The starting design was an antibody Fv modelled against a bacterial DNA polymerase beta domain protein region, with loops from both VH and VL resting on helical parts of the target. All structures and binding effects described here were predicted by computation, not measured.

Target: MSVPTAPEAIPSLFAREVRKRLGAHLKELRLFGSRARGDARVNSDYDMLVIVDARSPEIRATILDIEVDLIARYGVLVTSLVRSEAEWEQRQGTPLALNIEREGRRL

Starting design: VH: QVQLVQSGAEVKKPGASVKVSCKASGYTFTRYYIEWVRQAPRQGLEWMGEIMPRANFIRLNQKFKDRVTMTRDTSTSTVYMELSSLRSEDTAVYYCARFDRAQDYIYWGQGTLVTVSS VL: DIVMTQTPLSLSVTPGQPASISCRSSQSLEELGWPDGLYWYLHKPGQPPQLLIYEVSWRASGVPDRFSGSGSGTDFTLKISRVEAEDVGVYYCMQSAQFPPTFGGGTKVEIK

Predicted complex (target, then binder):
């Protein structure tokens, strides 16, 4: 058998669950990579930037739970880059940060 | 407590297959990836593949994709890795592992020595 | 596949002295989209590999603070501030920025 069709777009599902479970710890969410650029293949990964107040093992475990639920339910791979606000600020000007600013989509 | 218990050592001839089991306990089996890594004297550590038991979602290192099959049995909380068309270069210790992102720790099986000799 | 090159291949260290291991990737992990996709493992004979450092610089649970990781782009370093007898083994870096994950060739650390 095939996997069920998701009830809404995968980035929207991810964003809703992350907001619900991280609450005030979450500062920003962005989709980036091929899905944000519009040149993704059907089975391409979803690359997410998750900005939080501070990284912790608990936050990373929560995000993994959400990613696993999406692969389990819908057969889609979501991969998250998790950064604190401070870490992300230190990375401004790098090629990745510039690409995300240019092509990323706020969720 | 999290445990991964692997099947015992095997001696095989070239061209045969081997199937290694990894029985998990102490956590919700269906919610975590199980990965397979082998250690060979000449090649060091090699990542072989992973399985997400709930989804039966499998990704394999392309080096092995035609020779490796991964399966799981959720009723026994067990994953299996089968390597076919064995060569002497496949002599290695094979490990299953589960990464714990909450504790930043990896739970390893005890390892399964597979010896391939003519 | 991304090739990870470790130097040195072996290292003989007087107890209590520092050690430094270099790992270089064939492509920038940042350009691959996963700048933090670099890990360090210690493999001691007769034991499973042990995760030391995840995501470039974070120590795994139970790892002493004499171990530290750093680096970015293509160049990464594991440092041991004071080598102890229990640190003997083969150290591997691993990237997971591009599938499949790949290990470096290993660096054997011995006590002089």
């Amino acid at each position: 058998m095939s996997v069920p069709t998701a009830p809404e777009a995968i980035p929207s599902l991810f964003a809703r669950e992350v907001r619900k479970r991280l609450g005030a710890h979450l500062k920003e969410l962005r989709l980036f990579g091929s899905r944000a650029r519009g040149d993704a293949r059907v089975n391409s990964d979803y690359d997410m930037l998750v900005i939080v107040d501070a990284r912790s093992p608990e936050i990373r475990a929560t995000i993994l739970d959400i990613e696993v639920d999406l692969i389990a339910r819908y057969g889609v791979l979501v991969t998250s880059l998790v950064r604190s606000e401070a870490e992300w600020e230190q990375r401004q000007g790098t090629p990745l940060a510039l690409n995300i600013e240019r092509e990323g989509r706020r969720l | 407590q999290v445990q991964l218990v692997q099947s015992g050592a095997e001696v095989k001839k070239p061209g045969a297959s081997v199937k290694v089991s990894c029985k998990a306990s102490g956590y919700t089996f269906t919610r975590y990836y199980i990965e397979w890594v082998r250690q060979a004297p000449r090649q060091g550590l090699e990542w072989m593949g992973e399985i997400m038991p709930r989804a039966n979602f499998i990704r394999l290192n392309q080096k092995f994709k035609d020779r490796v099959t991964m399966t799981r049995d959720t009723s026994t909380s067990t994953v299996y890795m089968e390597l076919s068309s064995l060569r002497s270069e496949d002599t290695a210790v094979y490990y299953c592992a589960r990464f714990d992102r909450a504790q930043d720790y990896i739970y390893w099986g005890q390892g399964t020595l597979v010896t391939v000799s003519s | 596949d991304i090739v990870m090159t470790q130097t040195p291949l072996s290292l003989s260290v007087t107890p209590g002295q520092p050690a430094s291991i270099s790992c270089r990737s064939s492509q920038s992990l940042e350009e691959l989209g996963w700048p933090d996709g670099l890990y360090w493992y210690l493999h001691k004979p007769g034991q499973p590999p042990q995760l030391l450092i995840y995501e470039v610089s974070w120590r795994a649970s139970g790892v002493p603070d004499r171990f530290s990781g750093s680096g970015s782009g293509t160049d990464f370093t594991l440092k041991i501030s004071r080598v102890e007898a229990e640190d003997v083994g083969v150290y591997y870096c691993m990237q997971s920025a591009q599938f499949p994950p790949t290990f470096g060739g290993g660096t054997k650390v011995e006590i002089k």

Numbering runs sequentially along each chain, without an antibody scheme. CDR-H2 lay along a target helix, with VH Met52, Ala55 and Phe57 covering its Val68, Ile71 and Ala72, while VH Arg54 touched Ala72 and formed a salt bridge to Asp69. In CDR-H3, VH Arg101 sat near the like charge of target Arg60. In CDR-L1, VL Pro35 rested on target Leu96 and VL Asp36 paired with target Arg91.

The replacement VH D104F was expected to enhance affinity. The CDR-H3 aspartate had made no lasting contact, whereas the phenylalanine lay against target Arg60. An aromatic ring can pack along an arginine side chain, which plausibly explains the gain. This design became the incumbent.

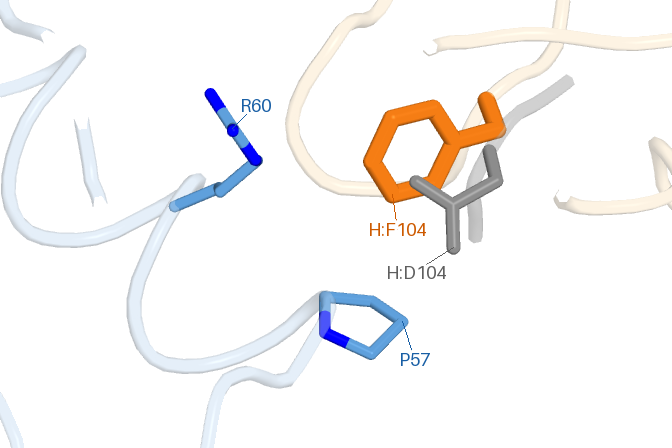
VH D104F beside target Pro57 and Arg60, with the old side chain in gray, the new one in orange and target residues in blue. In every panel, a dashed line is a polar contact in that particular model; the text counts only contacts that most of the models share.

VH R59I + VL Q98D was expected to reduce affinity sharply. VH Arg59 had leaned on target Leu77, VL Gln98 had no consistent partner, and the variant could not be placed reliably on the target. Either replacement could have been responsible, and neither was kept.

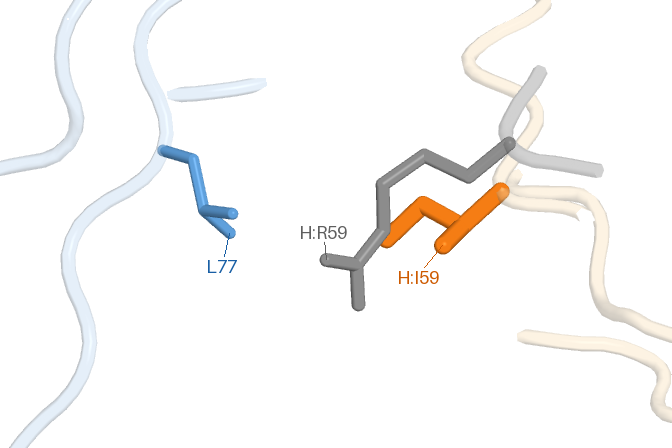
VH R59I with target Leu77.

With VL D36M, expected affinity fell far below the incumbent's. In that complex the aspartate formed a salt bridge to target Arg83, which methionine cannot do. Losing the charge pair was a likely cause, although the variant's binding mode remained uncertain.

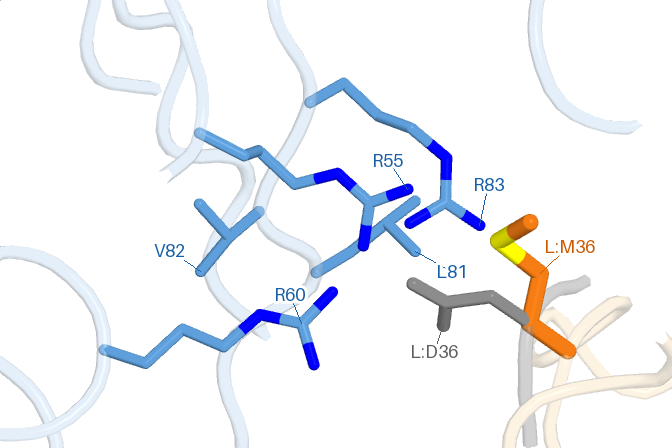
VL D36M among target Arg55, Arg60, Leu81, Val82 and Arg83.

VL P35F brought a large predicted reduction in affinity. The proline had sat against target Leu96, and no dependable pose emerged with phenylalanine. Proline is compact and restrains the backbone, so the larger ring may have crowded the site or altered CDR-L1.

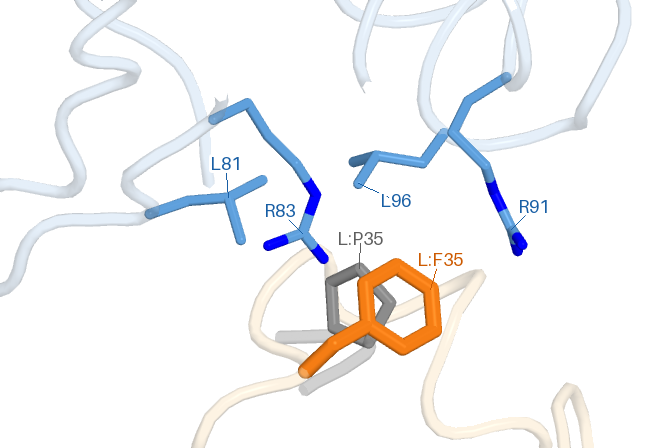
VL P35F superposed on the earlier pose, near target Leu81, Arg83, Arg91 and Leu96.

The design carrying VH F57L was expected to lose much of its affinity. The ring had covered target Ile71, and the leucine variant had no well-defined position. Since leucine is also hydrophobic, the size or flat shape of phenylalanine seemed to matter.

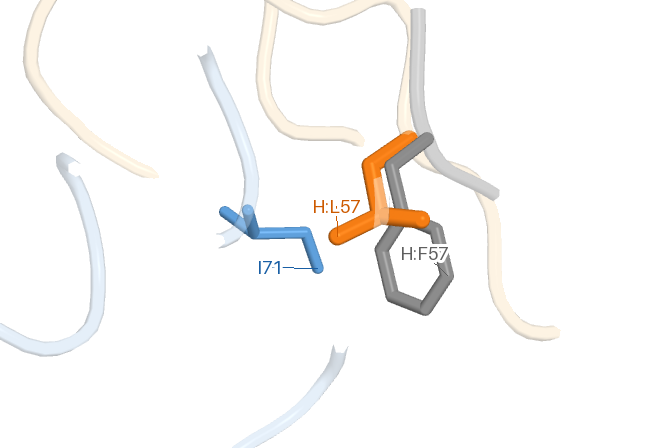
VH F57L laid onto the earlier pose, beside target Ile71.

For VH A55L + VL L32D, the prediction was a steep drop in affinity. VH Ala55 had nestled against target Ala72, while VL Leu32 made no persistent contact. Leucine may have been too bulky so close to the helix, but with paired replacements and an unresolved pose the cause stayed open.

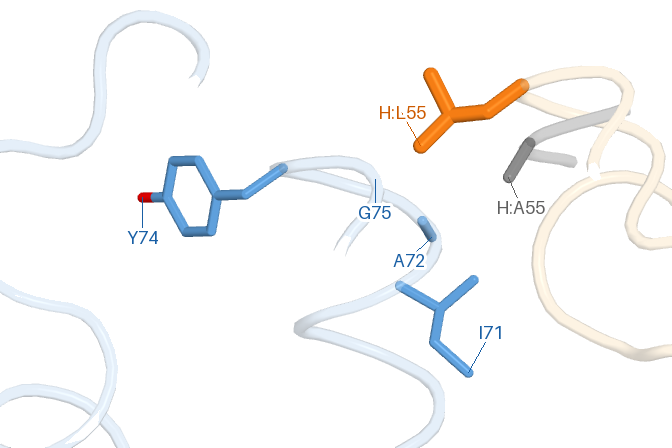
VH A55L near target Ile71, Ala72, Tyr74 and Gly75.

VH F104G was expected to reduce affinity. Glycine removed the ring that lay on target Arg60, and the complex could not be modelled with confidence. Together with the earlier comparison against aspartate, this suggested that the ring itself contributed, and VH Phe104 stayed.

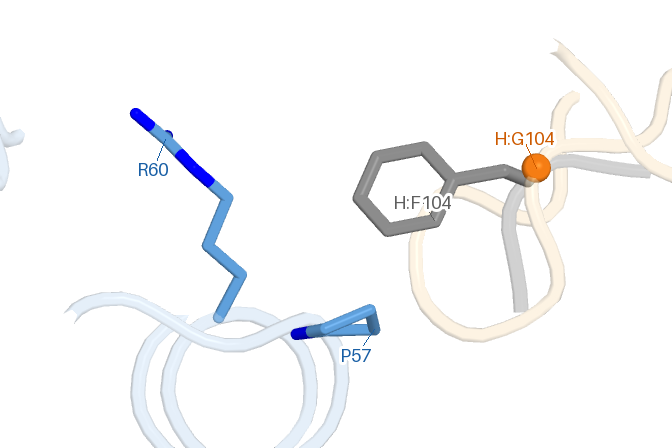
VH F104G superposed on the earlier pose, with target Pro57 and Arg60.

Combining VH R59D + VL G33L was expected to reduce affinity greatly. VH Arg59 had contacted target Leu77 and VL Gly33 had grazed target Leu96, but the new side chains could not be located reliably. Both designs lacking VH Arg59 fared badly, which hinted at its value, though neither isolated it.

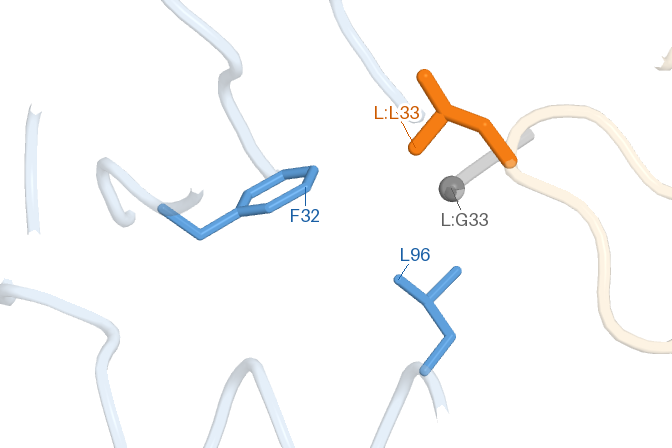
VL G33L with target Phe32 and Leu96.

VL E30Y left expected affinity essentially unchanged. The glutamate had no steady partner in the incumbent, and the tyrosine settled against target Pro95. That added contact brought no evident benefit, so glutamate was retained.

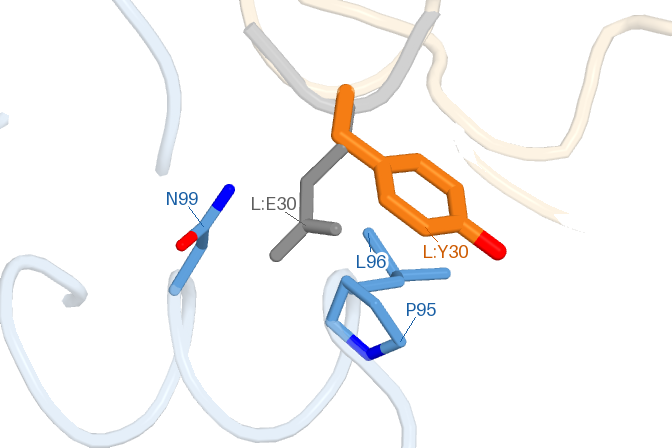
VL E30Y near target Pro95, Leu96 and Asn99, with the old binder laid onto the new pose.

A large loss of affinity was predicted for VH R31A + VH F57M. The pair removed the salt bridge from VH Arg31 to target Asp65 and the ring on target Ile71, leaving no trustworthy pose. The earlier F57L result suggested that losing the ring might suffice, so the arginine's share was unclear.

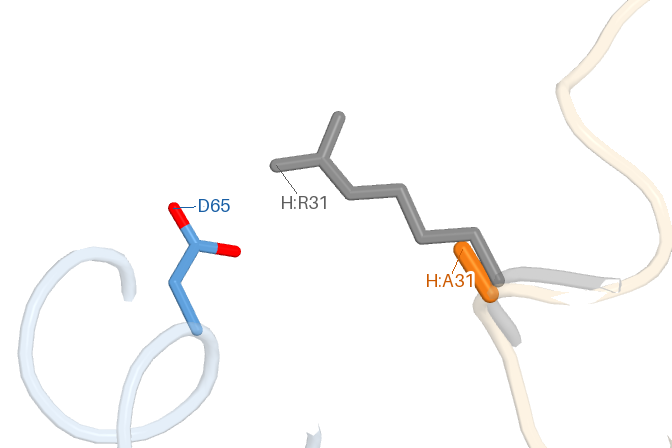
VH R31A superposed on the earlier pose, beside target Asp65.

VH R31T + VH R101H was expected to bind about as well as the incumbent. Threonine gave up the salt bridge to target Asp65 and only brushed Leu64. At VH position 101, where arginine had grazed target Leu64, histidine made a backbone hydrogen bond to target Arg55 and lay against Arg60. VH Phe57 also reached target Leu77. Gains and losses may have cancelled, and the incumbent stood.

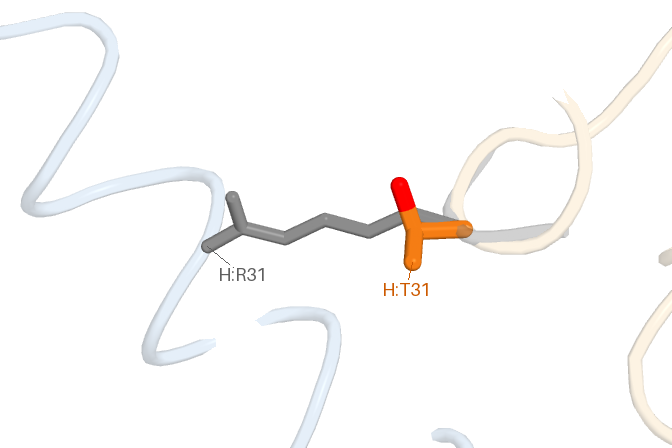
VH R31T, with the old binder laid onto the new pose and no target residue near enough to draw.

VH R54V was expected to enhance affinity greatly. Valine rested on target Ala72, just as the incumbent's arginine had, so the telling changes lay nearby. VH Arg31 gained a salt bridge to target Asp69, a hydrogen bond to the Asp65 backbone and packing against Val68, while VH Ala55 lost contact with target Ala72. Removing a long, positive neighbour may have let VH Arg31 settle onto the acidic side of the helix. This design became the incumbent.

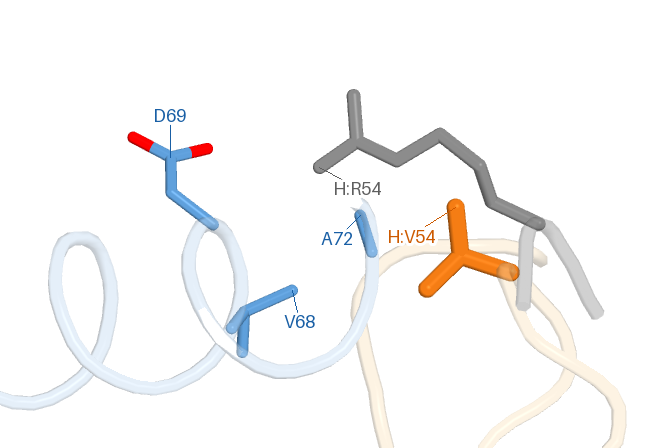
VH R54V with target Val68, Asp69 and Ala72.

On that background, VH R31N was expected to reduce affinity severely. Asparagine still touched target Val68, but lost the salt bridges to Asp65 and Asp69 and the backbone hydrogen bond. VH Met52 also came away from target Val68. A short, neutral amide apparently could not supply arginine's reach and charge.

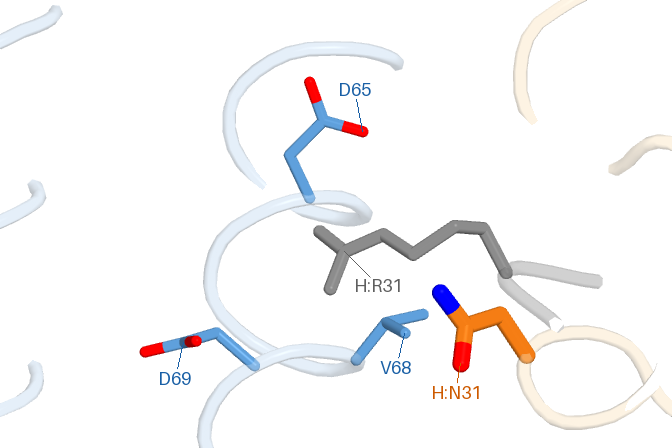
VH R31N beside target Asp65, Val68 and Asp69.

VH R31V likewise produced a large fall in predicted affinity. No reliable pose was found, but valine's side chain can offer neither the salt bridges nor the hydrogen bond that arginine made around target Asp65 and Asp69. Hydrophobicity alone seemed insufficient here.

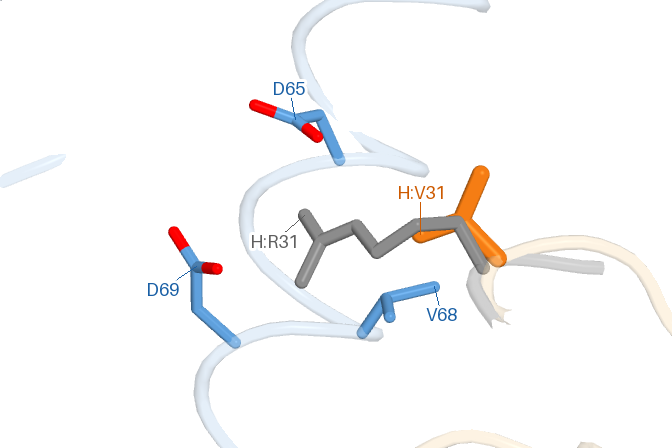
VH R31V laid onto the earlier pose, with target Asp65, Val68 and Asp69.

VL G33K + VL W34D was expected to enhance affinity. Where glycine had skimmed target Leu96, lysine formed salt bridges to target Asp45 and Asp47 and lay against the latter. Aspartate exchanged the tryptophan's packing on target Ser80 and Leu81 for a salt bridge to Arg83. Matching these opposite charges probably helped, though neither replacement could be credited alone. Both entered the incumbent.

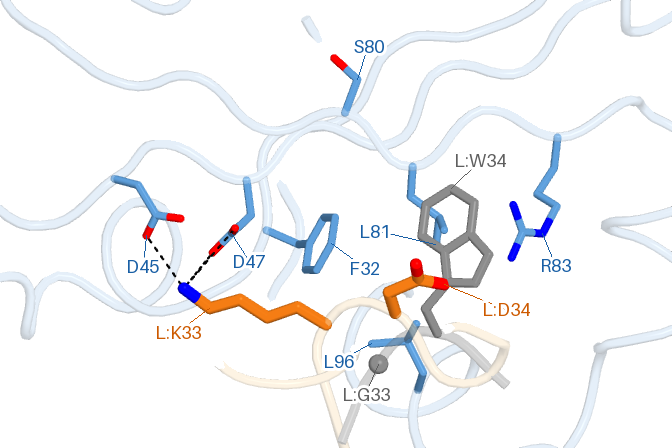
VL G33K + VL W34D among target Phe32, Asp45, Asp47, Ser80, Leu81, Arg83 and Leu96.

VH F104Y + VL D36G made little difference to expected affinity. Tyrosine preserved the aromatic contact with target Arg60, while glycine gave up salt bridges to target Arg83 and Arg91 and scarcely reached Arg83. The contrast with D36M might reflect VL Asp34 now pairing with target Arg83, or a penalty peculiar to methionine. The pair was not carried forward.

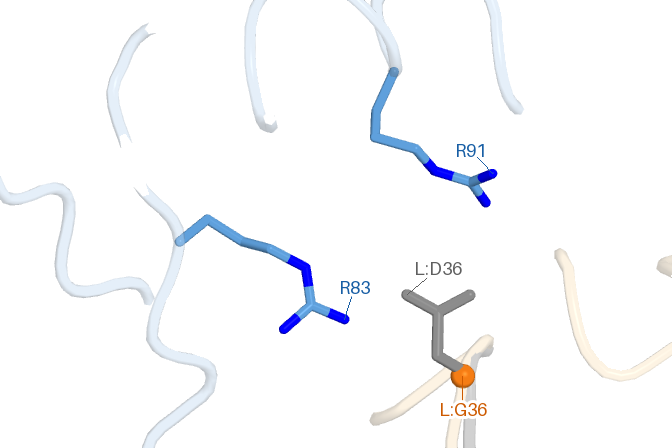
VL D36G with target Arg83 and Arg91.

With VL D36Q, predicted affinity stayed about level. Glutamine replaced the salt bridges with a hydrogen bond to target Arg83 and packing against Arg91. The charge at this position therefore seemed dispensable in the altered loop, and the incumbent remained in place.

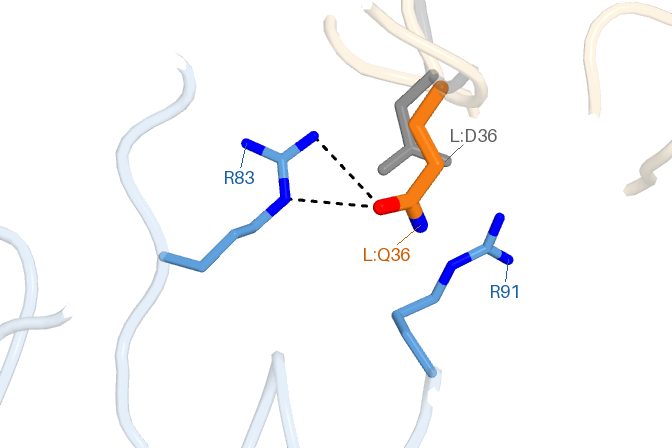
VL D36Q beside target Arg83 and Arg91.

The best design overall carried VH R54V + VH D104F + VL G33K + VL W34D. Its interface was modelled with confidence, and its expected affinity was far above that of the starting design.

Best design: VH: QVQLVQSGAEVKKPGASVKVSCKASGYTFTRYYIEWVRQAPRQGLEWMGEIMPVANFIRLNQKFKDRVTMTRDTSTSTVYMELSSLRSEDTAVYYCARFDRAQFYIYWGQGTLVTVSS VL: DIVMTQTPLSLSVTPGQPASISCRSSQSLEELKDPDGLYWYLHKPGQPPQLLIYEVSWRASGVPDRFSGSGSGTDFTLKISRVEAEDVGVYYCMQSAQFPPTFGGGTKVEIK

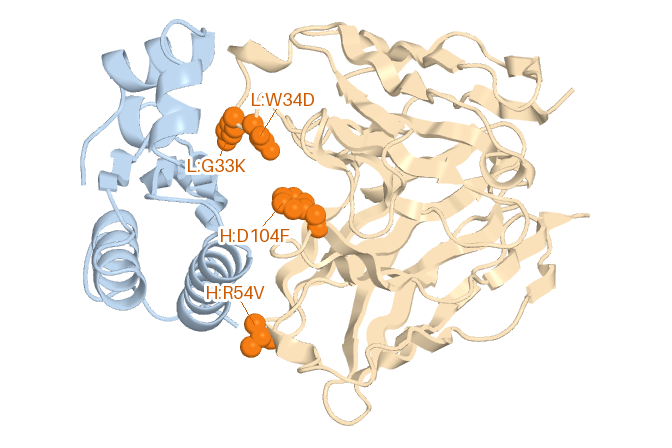
The whole final complex, with the target in pale blue, the binder in pale orange and side chains that differ from the start as orange spheres.

Taken together, the predictions favored a hydrophobic CDR-H2 surface on the target helix, supported by well-placed charges. VH Met52, Val54, Ala55 and Phe57 covered target Val68, Ile71 and Ala72, and VH Phe57 and Arg59 reached target Leu77. Valine was preferred to arginine at VH 54, and phenylalanine to leucine at VH 57. Arginine at VH 31 suited target Asp65 and Asp69, while an aromatic ring at VH 104 suited target Arg60.

In VL, the predictions favored Lys33 facing target Asp45 and Asp47, Asp34 facing Arg83, and Pro35 against Arg91 and Leu96. With that loop, VL 36 accepted aspartate or glutamine. VL Glu30 and Glu55 also paired with target Arg91 and Arg55 in the final model, though the worth of those bridges was not tested. The predictions argued against asparagine or valine at VH 31, loss of the rings at VH 57 or 104, phenylalanine at VL 35 and, at least in the original loop, methionine at VL 36. Enlarging VH Ala55 or replacing VH Arg59 also looked risky, on the weaker evidence of paired replacements.